Fitting a nanobody to the bacterial protein YajA

How does a binder cover a surface that is charged in one place and greasy in the next? This site on the bacterial protein YajA mixes lysines and glutamates with leucines and isoleucines, spread over helices and loops. Burying the greasy groups can pay, but any polar group that loses its water needs a new partner.

The target sequence is MTIENTPENIKKLRKKIGLTQTECGEIFGVGLSTWQKKEAKTHNQLNLSKGEFEYLLLLAGEHPDYVLCKRNSDSGNN

The starting nanobody is QLQLVETGGGLVKPGGSLRLSCVVSGFRLSNHRMAWVRQAPGKELEWVSSIFDVLGIIYYEDSVKGRFTISTDNAKNTLYLQMSSLKPEDTAVYYCARVDYTGGSDSDYELHWGQGTQVTVSS

Backbone model:
């Protein structure tokens, strides 16, 4: 089960998480315009790098192998 | 299916405190933007606070900053709103919601929300 690194899937993952494009730009260290190009179906679009896409999968809870957990500071010590 | 259940509302005097809880099932709340929204009688829905827990991205409406605190307990898949210094204008039904963007732009979103819990601030 592999979600492909495509503009369409990048947009779907962001929307599912509930993040704006501006927020994704900030999270991934790029400008809004650059992030919008990663979601655009254009001839010259830039995909996310492999590491960036893996991170987006983790944020969305869609990574096949791993989940993100916060450092064990609160929930582990109830 | 998605289920969000809000509890913790009640009647409180001005200056008082309440803690709202929202237990979710059908999804992991930490992977979605979650929100508290409210609606007073005869008024439109108002955003109160939101959180994307995995990255600690938190928003507060200006009128509640410094008085309300949004938080989560991921082990219990539960969202909280700690309200203090409550004012009569905070009177409303409070809803826990998951935020999905559904349209072609970032301003188009849909809320998946529960039945709500009534908060009444009155002397």
């Amino acid at each position: 089960m592999t979600i492909e690194n495509t503009p369409e899937n990048i947009k779907k993952l962001r929307k599912k998480i509930g993040l704006t494009q501006t927020e994704c730009g900030e999270i991934f260290g790029v400008g809004l315009s650059t992030w919008q190009k990663k979601e655009a179906k254009t001839h010259n679009q830039l995909n996310l790098s492999k590491g960036e896409f893996e991170y987006l999968l983790l944020l969305a809870g869609e990574h096949p192998d791993y989940v993100l957990c916060k450092r064990n500071s609160d929930s582990g010590n109830n | 299916q998605l289920q969000l259940v809000e509890t913790g509302g009640g009647l409180v005097k001005p200056g008082g405190s309440l803690r709202l809880s929202c237990v979710v099932s059908g999804f992991r709340l930490s992977n979605h933007r979650m929100a508290w929204v409210r609606q007073a009688p005869g008024k439109e829905l108002e955003w109160v606070s939101s959180i994307f827990d995995v990255l600690g991205i938190i928003y507060y409406e200006d009128s509640v900053k410094g008085r309300f605190t949004i938080s989560t307990d991921n082990a219990k898949n539960t969202l909280y709103l700690q309200m203090s210094s409550l004012k009569p204008e905070d009177t409303a039904v409070y809803y826990c919601a998951r935020v999905d963007y559904t349209g072609g732009s970032d301003s188009d979103y849909e809320l998946h929300w529960g039945q709500g819990t009534q908060v009444t601030v009155s002397s």

Residues are numbered sequentially along each chain, not by an antibody scheme. Every replacement is in the binder, whose binding loops are CDR1, CDR2 and CDR3. All structures and binding outcomes here are computed, not measured.

What does N31->S in CDR1 do to binding? It is predicted to impair it. Binder N31 hydrogen-bonds to the backbone of target L59 and rests against A60 and G61. Serine may be too short to make that bond, though the variant cannot be placed reliably.

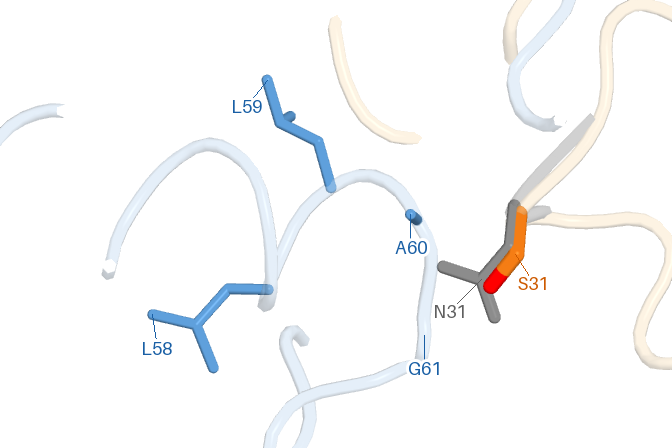
N31->S beside target L58, L59, A60 and G61, with the old side chain gray, the new one orange and the target's residues blue. These views use one predicted model apiece and draw its polar contacts as dashes; only those that persist from model to model count as bonds in the text.

Which should bind more strongly, a design with H32->Y in CDR1 or the start? The prediction favors the start. Binder H32 lies against target K16 and hydrogen-bonds to its backbone. The larger tyrosine may not fit that arrangement, but its position is uncertain.

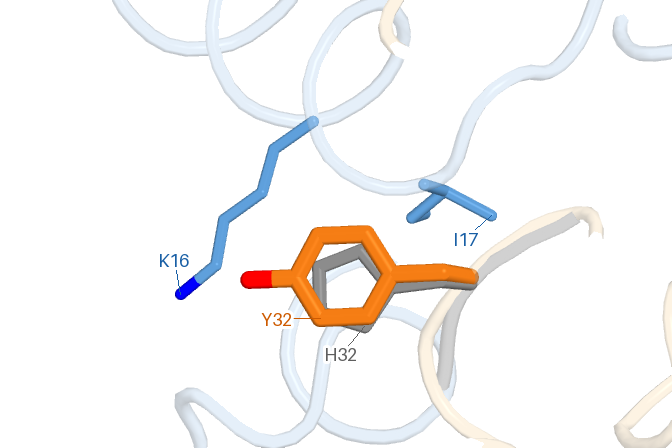
H32->Y, laid onto the earlier design's pose, near target K16 and I17.

After L55->N in CDR2, does predicted binding go down? Yes, it does. Binder L55 sits against target I27 and L59, both hydrophobic. No dependable structure emerges for the variant, but a polar amide is probably a poor partner for that patch.

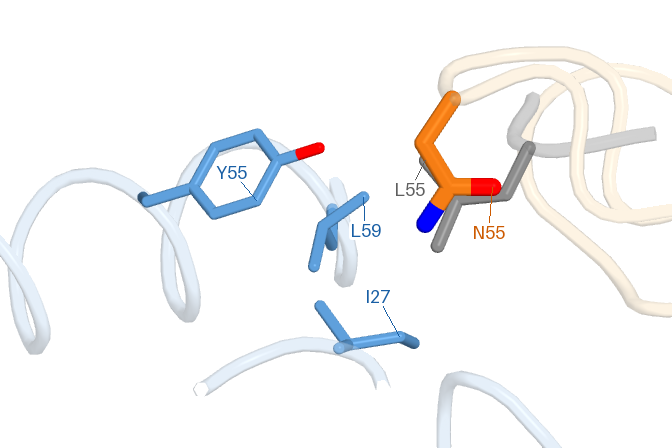
L55->N near target I27, Y55 and L59.

Is modelled binding stronger or weaker with G103->S in CDR3? Weaker. Binder G103 only grazes target K15, and the variant's placement is unresolved, so contacts do not explain the loss. The loop may need glycine's flexibility.

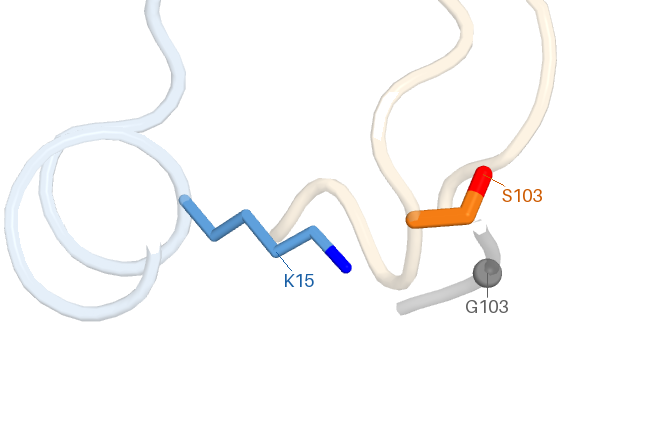
G103->S, laid onto the earlier design's pose, near target K15.

What do V99->D and D106->L in CDR3 do together? They impair predicted binding. Binder V99 lightly brushes the target from K15 to G18, while binder D106 leans on target T20. Burying a charge at 99 could be costly, but the modelled complex is unreliable and either replacement could be responsible.

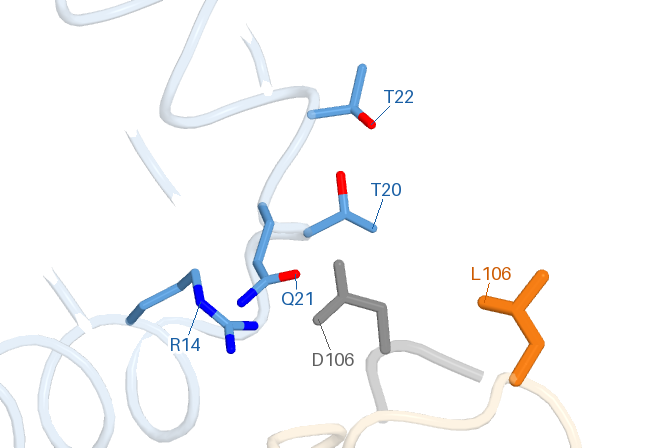
D106->L, laid onto the earlier design's pose, near target R14, T20, Q21 and T22.

Which ranks higher, a design with D106->P alone or the start? The start is expected to bind more strongly. Proline removes a charge and restricts the backbone where the aspartate meets target T20. Without a trustworthy structure, the cause stays open.

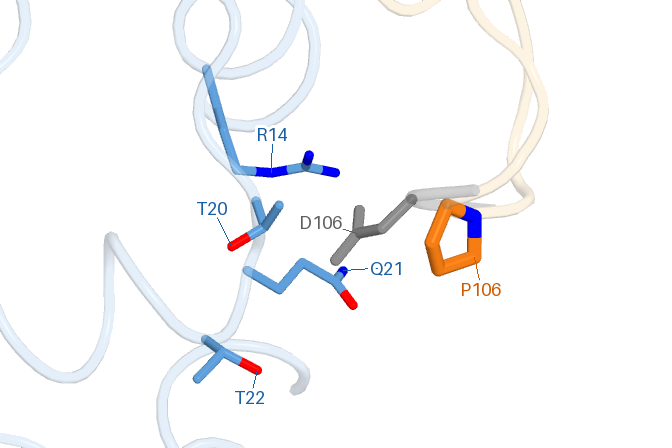
D106->P, laid onto the earlier design's pose, near target R14, T20, Q21 and T22.

Does computed binding fall after N31->T and D106->Q? Yes, and the start remains the best design so far. Threonine may lose the hydrogen bond to target L59, or glutamine may sit less well on target T20. The variant's position is too uncertain to tell.

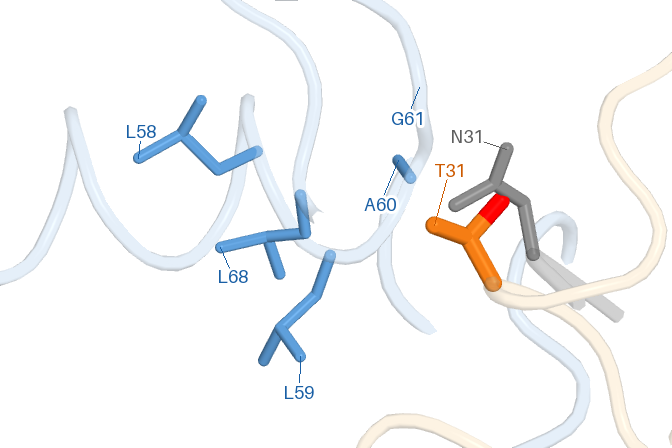
N31->T near target L58, L59, A60, G61 and L68.

With Y101->M and T102->E in CDR3, is predicted binding stronger or weaker? Stronger, and both carry forward. Binder Y101 lies on target G18, L19 and T20. Methionine keeps the contacts with G18 and L19, and its backbone hydrogen-bonds to that of target K15. Binder E102 also settles against K15, which threonine only skims. A flexible side chain at 101 may let the backbones meet, though neither replacement is tested alone.

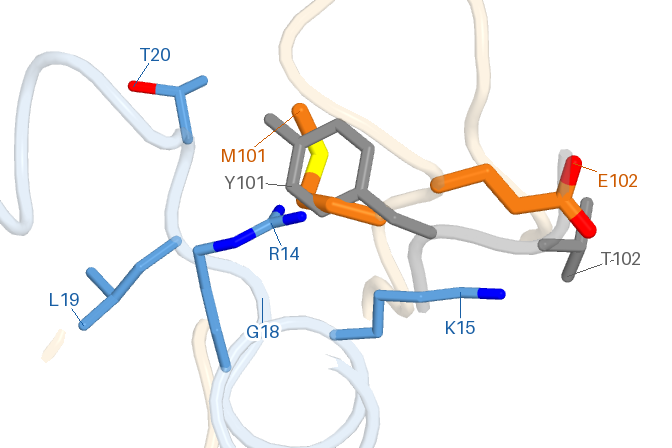
Y101->M and T102->E near target R14, K15, G18, L19 and T20.

What does G104->D in CDR3 do to binding? It enhances it in the prediction, and is kept. Glycine hardly reaches target R14 and Q21, whereas aspartate rests against Q21. A polar side chain plausibly suits this polar stretch of helix.

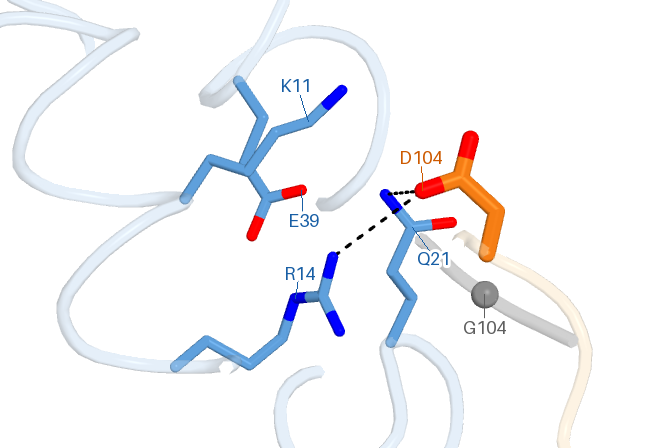
G104->D near target K11, R14, Q21 and E39.

Which should bind more strongly, a design with S30->F in CDR1 or the best design so far? The variant is predicted to be stronger and takes the lead. Serine has no lasting target contact, while phenylalanine lies against target L68 and K70. Covering a leucine and the hydrocarbon stem of a lysine probably outweighs a contact lost elsewhere, between binder F52 and target L59.

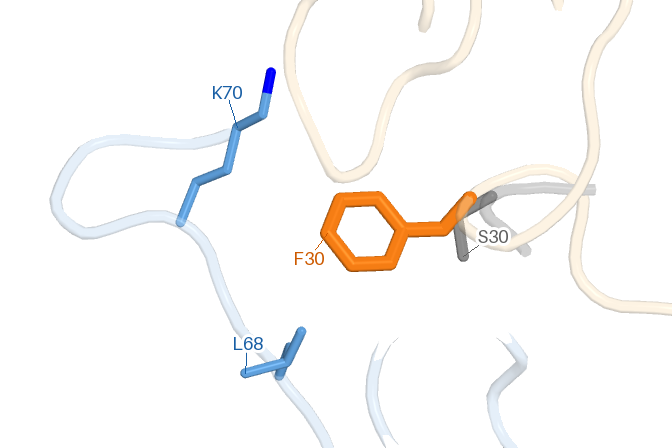
S30->F near target L68 and K70.

After D100->T and E102->T in CDR3, does modelled binding go down? No, it goes up, and both are kept. Binder D100 only brushes target K15 and K16, but T100 sits against K16. Position 102, now threonine again, makes only glancing contact with K15 on both sides of this comparison. The individual contributions are unknown, but acids near lysines are apparently not always useful.

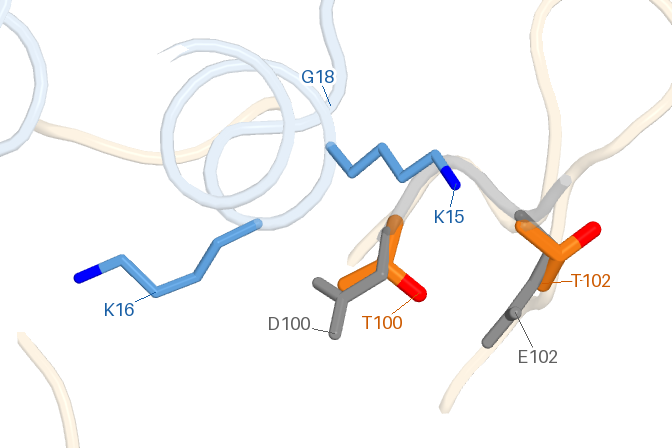
D100->T and E102->T near target K15, K16 and G18.

Do H32->D and M101->Q make predicted binding stronger or weaker? Far weaker, so neither is kept. Binder H32 rests on target K16 and I17, while D32 forms a salt bridge with K16. Binder Q101 keeps methionine's backbone bond to target K15 but loses contact with T20. Binder R98 also ends up near target K16, positive against positive. That repulsion and the lost packing may outweigh the salt bridge, though the blame cannot be divided between the replacements.

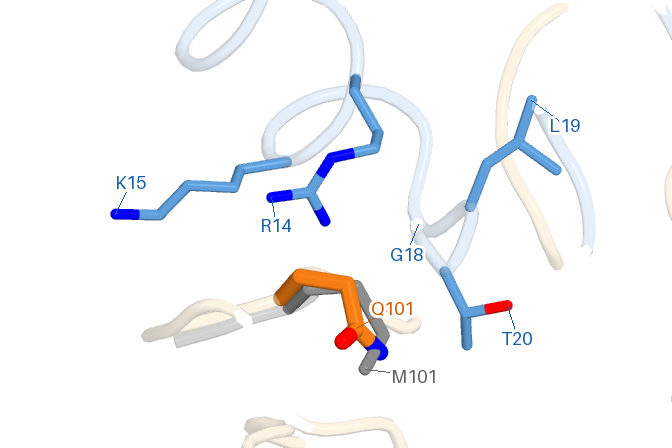
M101->Q near target R14, K15, G18, L19 and T20.

What does R28->K in CDR1 do? It leaves computed binding about the same, and R28 stays. Neither side chain holds a contact with the target, so exchanging one positive group for another probably matters little.

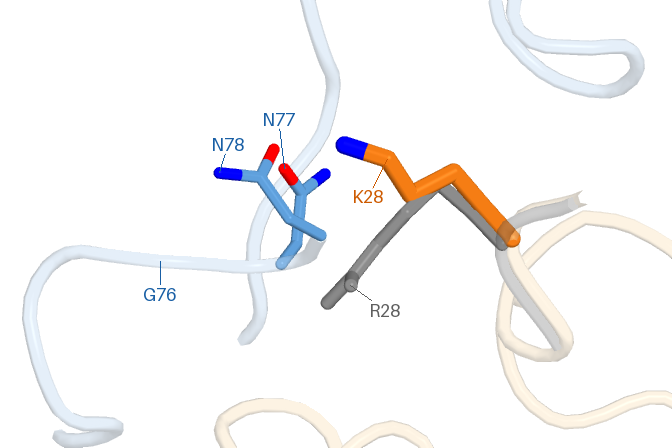
R28->K with target G76, N77 and N78.

Which should bind more strongly, a design with R28->F or the best design so far? Neither, as the predictions look equivalent, and R28 stays again. Like arginine, the ring finds no steady partner. An aromatic group seems to help only where there is surface within reach.

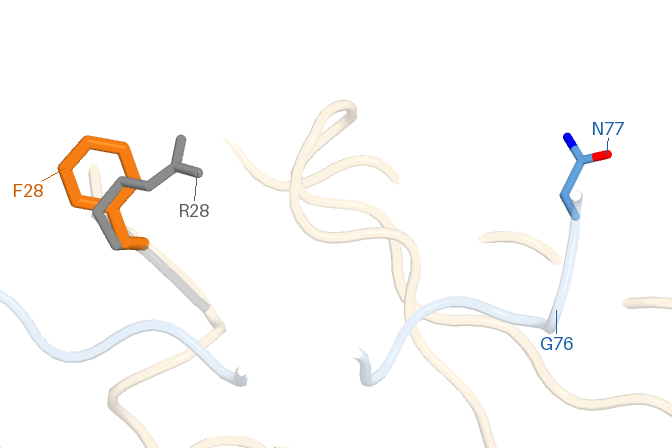
R28->F with target G76 and N77.

Does predicted binding drop after F52->V in CDR2 and D106->P in CDR3? No, it rises, and both carry forward. Binder F52 contacts target I17 and L19, and valine keeps only L19. Binder L55 now reaches L19 too, while binder M101 leaves it. Proline rests on target T20, as aspartate does. Since D106->P alone sets the starting design back, the gain may come from valine, from the pair, or from proline suiting the altered CDR3.

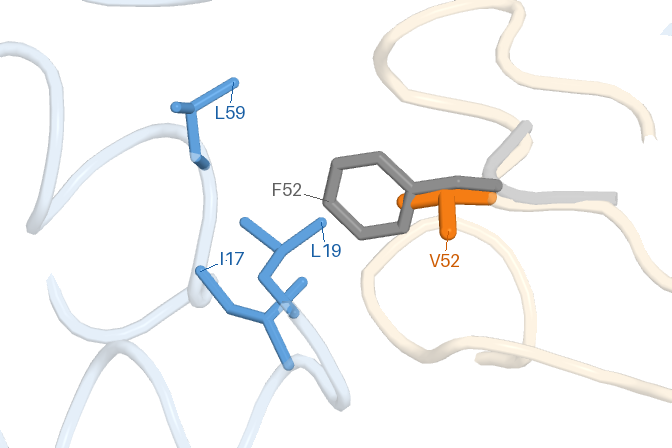
F52->V near target I17, L19 and L59.

Is modelled binding stronger or weaker with D104->N? About equal, so D104 stays. In the best design so far, the aspartate forms salt bridges with target K11 and R14 and touches Q21, but lies near the target's negative E39. Asparagine keeps the Q21 contact and hydrogen-bonds to R14 and Q21. Those bonds and the relief from repulsion may offset the lost salt bridges.

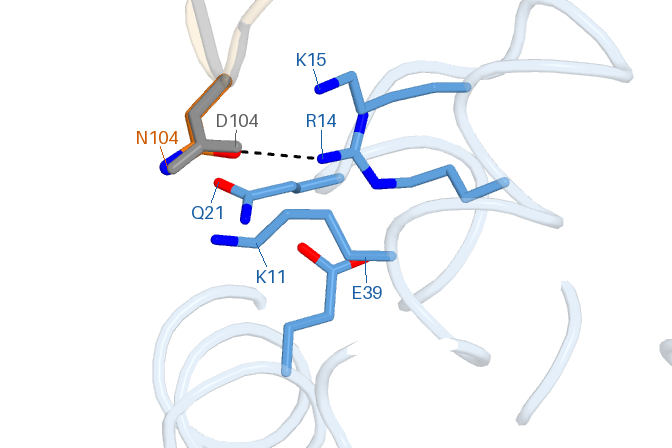
D104->N near target K11, R14, K15, Q21 and E39.

The best design overall carries S30->F, F52->V, D100->T, Y101->M, G104->D and D106->P. It is predicted to bind far better than the start, and its interface is modelled with confidence.

Its sequence is QLQLVETGGGLVKPGGSLRLSCVVSGFRLFNHRMAWVRQAPGKELEWVSSIVDVLGIIYYEDSVKGRFTISTDNAKNTLYLQMSSLKPEDTAVYYCARVTMTGDSPSDYELHWGQGTQVTVSS

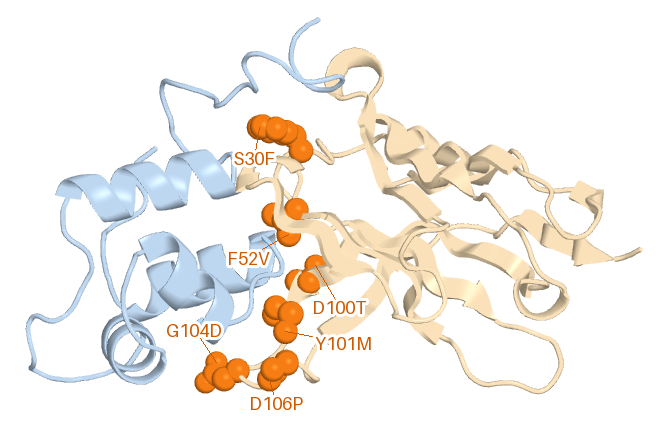
The whole final complex, with the target pale blue, the binder pale orange and the side chains that differ from the start as orange spheres.

What, then, does YajA want from a binder? The predictions favor hydrogen bonds to its backbone, made by binder N31 to target L59, binder H32 to target K16, binder R33 to target I17 and G18, and the main chain of binder M101 to target K15. Binder R33 and D53, neither of them varied here, form salt bridges with target E23 and K70 respectively.

The predictions also favor hydrophobic side chains at binder positions 30, 52, 54 and 55, covering target L19, I27, L59 and L68, with a ring at 30 and aliphatic groups in CDR2. In CDR3 they favor glycine at 103 and either aspartate or asparagine at 104, while T100, M101 and P106, like V52, are supported only in combination. They argue against shortening binder N31, putting tyrosine at 32, making 55 polar, or counting on a new salt bridge without checking the packing and charges around it.